# Nanobody swaps against a peptidoglycan binding-like domain

The target is a peptidoglycan binding-like domain-containing protein from Micromonosporaceae, possibly a single domain of it: MVASGSVQLVGSGPASAATPTCVKSVTYQGALVPAASTNSVDCNMVRGNVSDGVARLQDTMNDCYPGTLRAVGVYPLIVDGNFGGNTQKALIEVQKVARTSADGVYGPNTRKAMLHVDPDYGDPCRRVS

The starting nanobody: QVQLQESGGGLVQPGGSLRLSCAASGSPFDISHMGWYRQTPGNQRELVATITASGRTKYADSLKGRFTISRENAENTVYLQMNSLKPEDTAIYYCKYNKELGPGEFADYWGQGTQVTVSS

Structure prediction before any mutation:
Amino acid sequence: MVASGSVQLVGSGPASAATPTCVKSVTYQGALVPAASTNSVDCNMVRGNVSDGVARLQDTMNDCYPGTLRAVGVYPLIVDGNFGGNTQKALIEVQKVARTSADGVYGPNTRKAMLHVDPDYGDPCRRVS
Amino acid sequence: QVQLQESGGGLVQPGGSLRLSCAASGSPFDISHMGWYRQTPGNQRELVATITASGRTKYADSLKGRFTISRENAENTVYLQMNSLKPEDTAIYYCKYNKELGPGEFADYWGQGTQVTVSS
């Protein structure tokens, strides 16, 4: 367990600000999207996480950003659910092209900025809110 | 420019099988999404099957179990195995190549089609 060394600078109550970890895939607005155990799409993933939510992110980046991943030598990602160095590198580049903070951390802002797998016909990928 | 060459169509009796092939060139195949569609006179093209660059497949609900899409990246080719063919499967079958033009931008390219005729 890695303890956070960060300074707690929030102005409100301490416990209610935590964003849960994404641990699975759900259908959300017609796309396959990482979600917390509660089915909430307001969730985070970071290097070191291991889950079906990470596998969903890996699959999504392979399908929706293959050229982006190829350009930095990580295509295709192994869809193993382990958020490792290649997944982090891929996510940083996806965040750059999606024009959001390229910090290698998946969260609600990244969800809104990037494309997600559309499991139906037509375009293979779509944005969600 | 993407070039697509379909083959494998023809005349077959009901209950028979055909394997369609679509060879692609002019664009990187390993990052493309591919598909098969079909069209009868007077109707819009309809989905038969798709396969993503990563190998995830989707089939029209009515065709699941009889048709199998696959890809062979070493040969730049997508296949459609069609089993238990019925007269209603008679159509022109088109290969679709979905190319990423830039981040988040995809365009479809179509082959000329190959005729499949299932006659009693």

The target site includes acidic D59 and D63, a helical stretch carrying P66 and R70, and a loop around D120 to P124. All three nanobody binding loops, CDR1 to CDR3, reach it.

The structures and binding effects here are computed predictions, not experimental findings. Numbering runs sequentially along each chain, and residues belong to the nanobody unless marked as the target's. Each candidate is compared with the parent, the best design so far.

## P28→I, K58→Y and F106→Y

What do these swaps do to target engagement?

Prediction: Probably much weaker engagement, so the parent stays. K58 forms a salt bridge with target D120, which tyrosine cannot reproduce. F106 rests on target C64, and P28 grazes target R70. The candidate cannot be placed reliably, so its contacts are unknown.

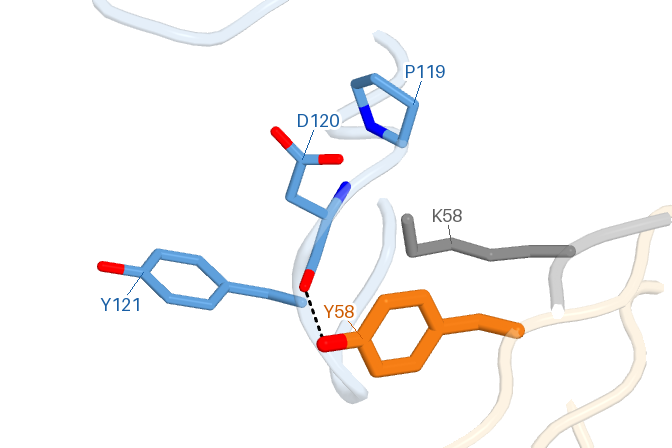
K58→Y beside target P119, D120 and Y121, with the old side chain gray, the new one orange and target residues blue. Dashes in these pictures mark polar contacts in a single prediction; the discussion ignores those that don't recur across predictions.

## P28→D and S54→T

Should I expect this pair to boost binding?

Prediction: Yes, a boost is likely, and both swaps carry forward. In CDR1, D28 gains a salt bridge to target R70. In CDR2, position 54 trades a hydrogen bond to target D63 for packing against target N62, and T52 loses its bond to that same aspartate. The new charge pair may help, but neither swap is tested alone.

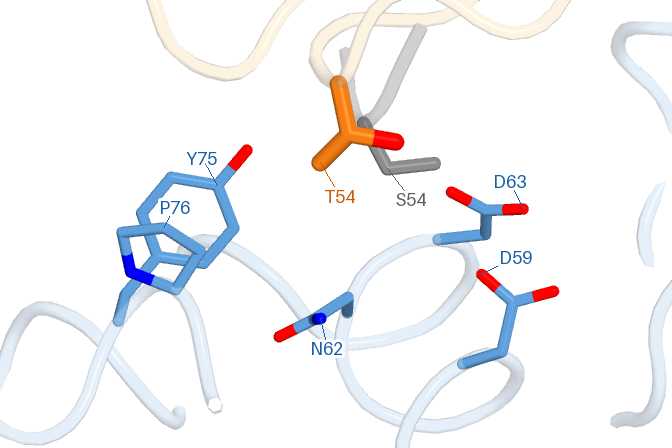
S54→T near target D59, N62 and D63.

## D30→N and K96→L

Should I worry about these swaps or welcome them?

Prediction: Binding is expected to worsen, so both are dropped. D30 pairs with target R70 and bonds through its backbone to target Y75, whereas neutral asparagine only brushes them. Position 96 has no stable contact either way. Lost charge is a plausible cause, though K96→L could act indirectly.

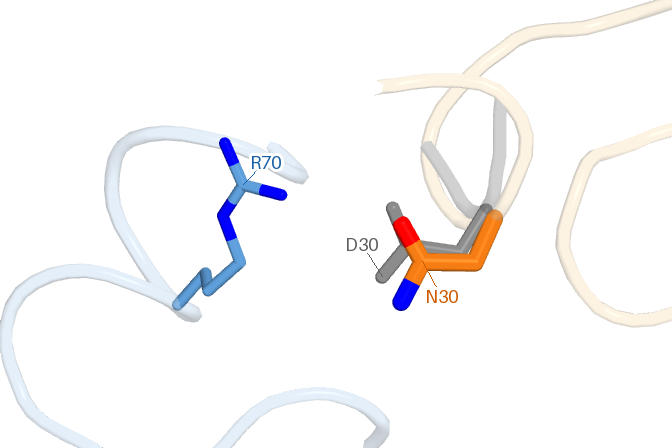
D30→N beside target R70.

## N98→R

Quick check: gain, loss or wash?

Prediction: Loss, and the parent stays. N98 in CDR3 has no lasting contact, while arginine lies against target D123 and forms a salt bridge. The contacts do not explain the decline: an added charge pair is no guarantee of improvement.

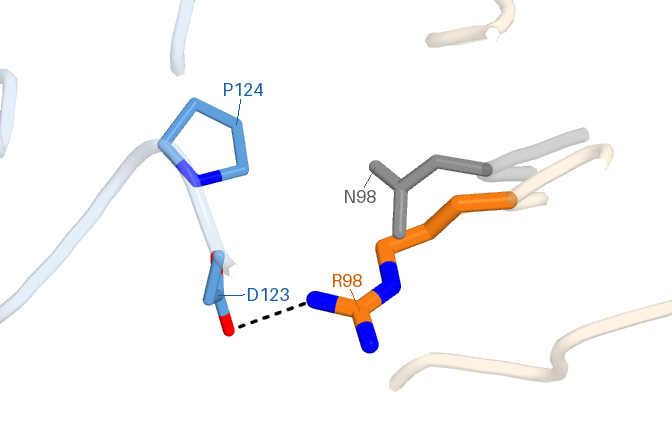
N98→R near target D123 and P124.

## I31→V, K58→Y and G104→A

Which binds more strongly, candidate or parent?

Prediction: The parent, by a wide computed margin. V31 keeps isoleucine's partners and A104 touches the target only lightly, but Y58 gives up the salt bridge to target D120. Both candidates containing K58→Y fare badly, suggesting that this charge matters, although neither isolates it.

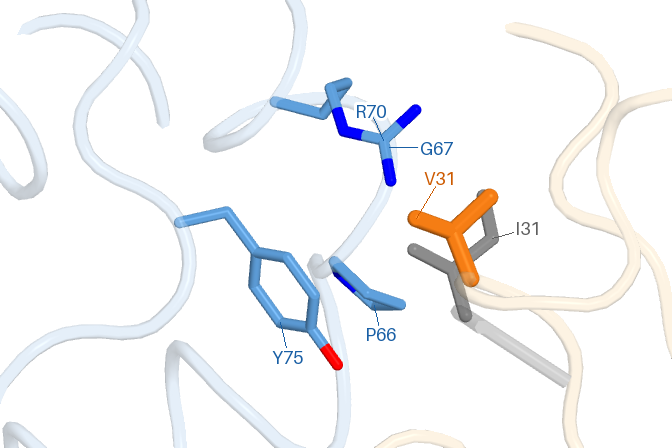
I31→V among target P66, G67, R70 and Y75.

## R56→K

How does this swap affect target engagement?

Prediction: Probably stronger engagement, and K56 joins the parent. Lysine preserves the CDR2 salt bridges to target D59 and D63 and adds packing against the former. The target's own positive R56 remains close. The smaller charged group may simply fit this acidic patch better.

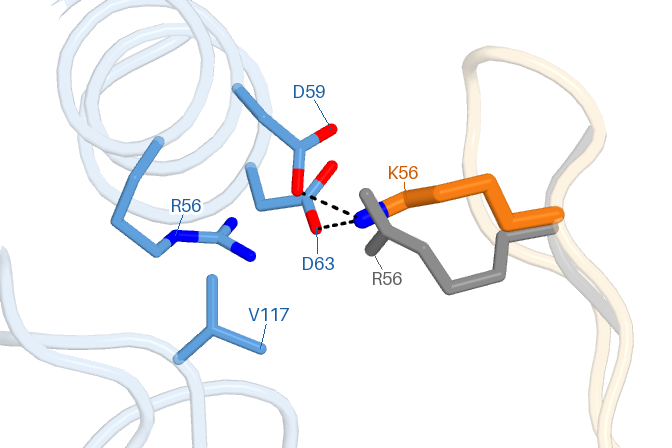
Nanobody R56→K near target R56, D59, D63 and V117.

## M34→A and G104→A

Is a boost in binding likely here?

Prediction: No, expect a decline, so neither is kept. Position 34 has no stable target contact, while A104 now leans on target R127. The nanobody shifts, separating D28 from target R70 and I31 from target P66 and R70. Alanine may restrict a CDR3 shape that glycine allows.

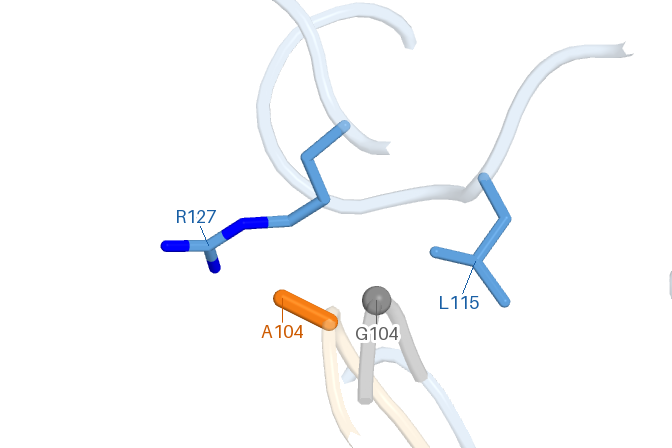
G104→A near target L115 and R127, with the old binder overlaid on the new pose.

## D30→S, I31→R and P103→G

Is this trio cause for concern or for optimism?

Prediction: Binding is expected to worsen sharply, and the parent stays. No dependable binding arrangement emerges. In the parent, D30 and I31 both meet target R70, and P103 touches target V97. Removing an acid while adding a positive charge beside that arginine could cause repulsion.

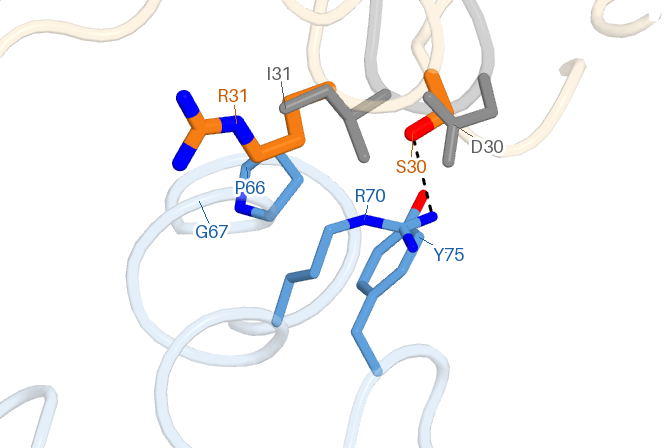
I31→R and D30→S near target P66, G67, R70 and Y75.

## G104→A and D108→E

Gain, loss or wash for these CDR3 swaps?

Prediction: Loss, so both are dropped. Position 104 still only skims the target, and E108 leaves a negative charge near target D123. Every candidate with G104→A loses ground, which suggests a preference for glycine, though other swaps always accompany it.

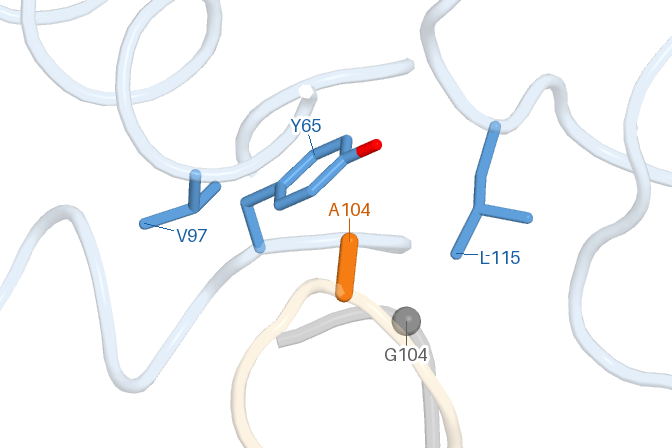
G104→A near target Y65, V97 and L115.

## D28→P and D108→E

What happens to engagement with this pair?

Prediction: It probably weakens greatly, so the parent stays. Restoring proline removes the salt bridge to target R70, and E108 makes no lasting contact. E100 and F106 also lose packing. The result fits a useful role for D28 in this pose, without isolating it.

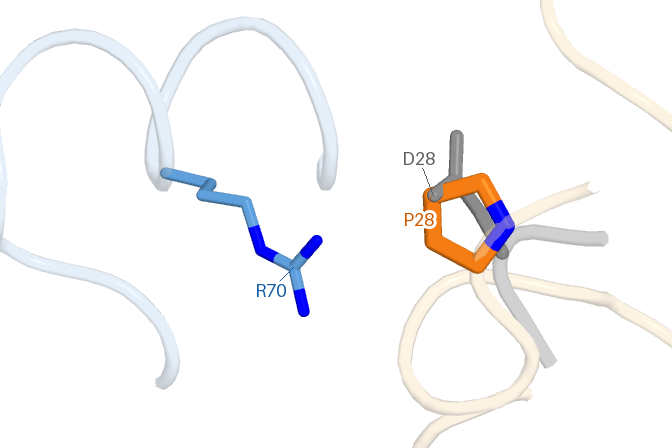
D28→P beside target R70.

## S32→T, M34→A and K99→T

How does this candidate rank against the parent?

Prediction: It is modelled to bind far more strongly, and all three swaps carry forward. With its extra methyl group, T32 in CDR1 meets target P66, where serine had no stable contact. Positions 34 and 99 still lack steady partners.

The nanobody repositions: D30 settles against target P66 and G67, and H33 bonds to the backbone of target Y121. Meanwhile, D28 loses its salt bridge and I31 loses packing. The new seating may explain the gain, but no single swap can be credited.

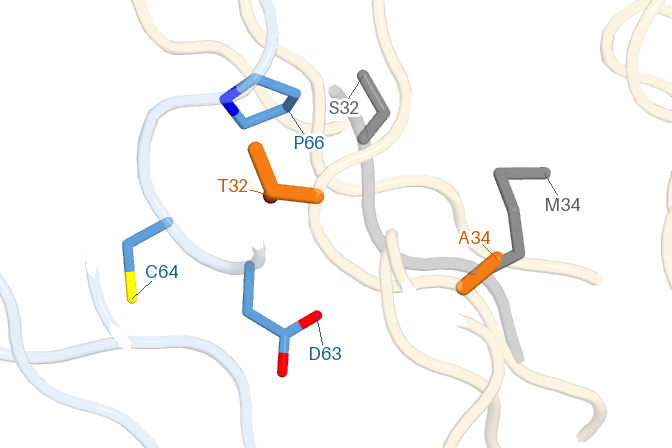
S32→T and M34→A with target D63, C64 and P66, the old binder overlaid on the new pose.

## K56→Y and E100→L

Should I expect tighter binding from these swaps?

Prediction: No, expect a steep decline; the parent stays. The candidate's placement is uncertain. Tyrosine cannot replace K56's salt bridges to target D59 and D63, and leucine's side chain cannot supply E100's hydrogen bonds to target G67 and T68. Either loss could matter.

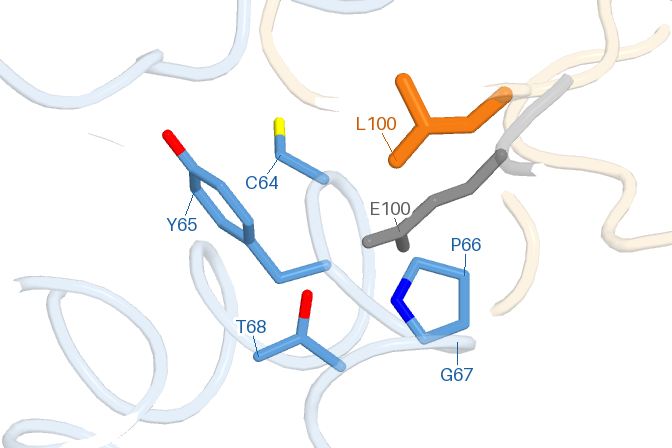
E100→L beside target residues C64 through T68.

## K56→E

Should this swap leave me worried or hopeful?

Prediction: Binding is expected to fall sharply, so lysine stays. Glutamate puts a negative charge beside target D59 and D63, where lysine formed salt bridges. H33 and T50 also lose bonds to the target backbone. Attraction turning into repulsion is the likely explanation.

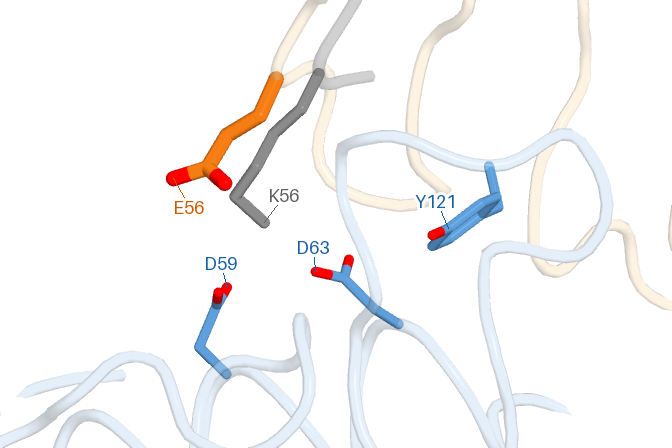
K56→E near target D59, D63 and Y121.

## A53→G, K56→R and E100→Q

Do these add up to a gain, a loss or a wash?

Prediction: A large loss, and none is kept. G53 trades packing on target D63 for a backbone hydrogen bond, and R56 retains the salt bridges. Q100 abandons glutamate's bonds to target G67 and T68 and touches target V97 instead. That loss may matter, as may returning to arginine, already less favored at 56.

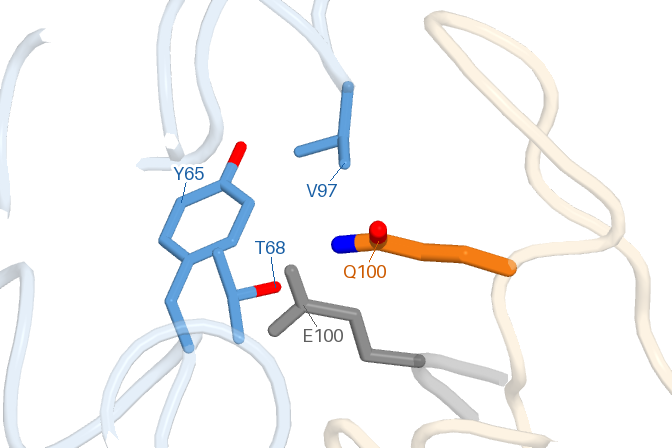
E100→Q near target Y65, T68 and V97, with the old binder overlaid on the new pose.

## T52→L, T54→K and E100→N

Does the candidate or the parent hold the target more tightly?

Prediction: The parent is modelled as far stronger, and the candidate finds no convincing pose. Both threonines hydrogen-bond to target D63. Leucine lacks their hydroxyl and lysine is much longer, while asparagine may fall short of E100's partners. Their separate effects are unknown.

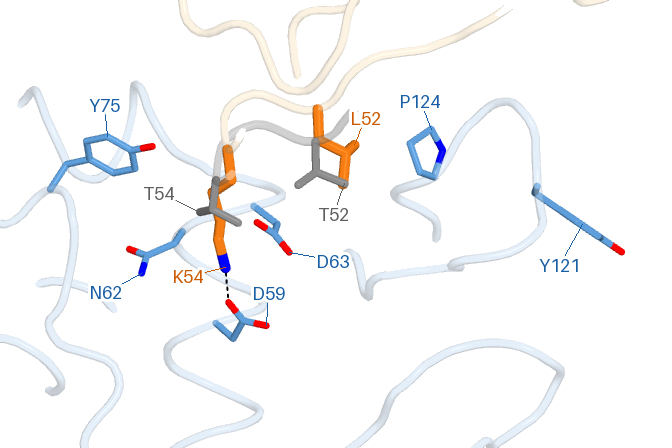
T54→K and T52→L near target D59, N62, D63 and Y121.

## T52→W, T54→Y and N98→Y

What consequence do these swaps have for engagement?

Prediction: Probably much weaker engagement, so the parent stays. W52 lies against target D63, V117 and P119, and Y54 against target P76, but both positions lose their hydrogen bonds to target D63. Position 98 still touches target P124. Bulky rings seem a poor substitute for close polar contacts here.

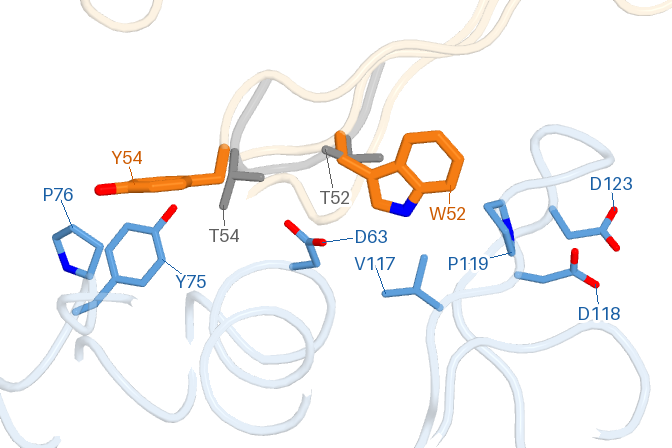
T54→Y and T52→W near target D63, P76, V117 and P119.

## What the target wants

The best design carries P28→D, S32→T, M34→A, S54→T, R56→K and K99→T. It has a confidently modelled interface and is predicted to bind far better than the start.

Its sequence: QVQLQESGGGLVQPGGSLRLSCAASGSDFDITHAGWYRQTPGNQRELVATITATGKTKYADSLKGRFTISRENAENTVYLQMNSLKPEDTAIYYCKYNTELGPGEFADYWGQGTQVTVSS

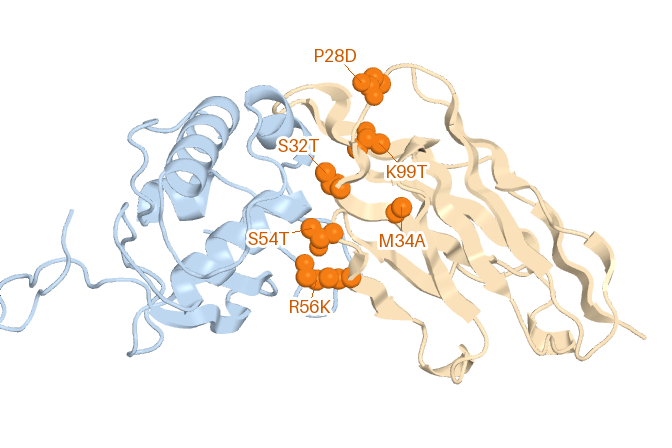
The final complex, with the target pale blue, the nanobody pale orange and side chains that differ from the start as orange spheres.

In CDR2, the predictions favor lysine at 56 facing target D59 and D63, the preference best supported by single swaps. Combined swaps also point to K58 beside target D120 and to small hydroxyl-bearing threonines at 52 and 54 around target D63.

In CDR1, they favor an acid at 30 for target R70. The best model also sets T32 against target P66 and H33 along the target's Y121 to P124 loop, while D28's salt bridge belongs only to the earlier pose. In CDR3, they favor E100 bonding to target G67 and T68, and glycine at 104.

They argue against an acid at 56 and arginine at 98. Less directly, they discourage bulky residues at 52 and 54 and removing the charge at 30, 58 or 100.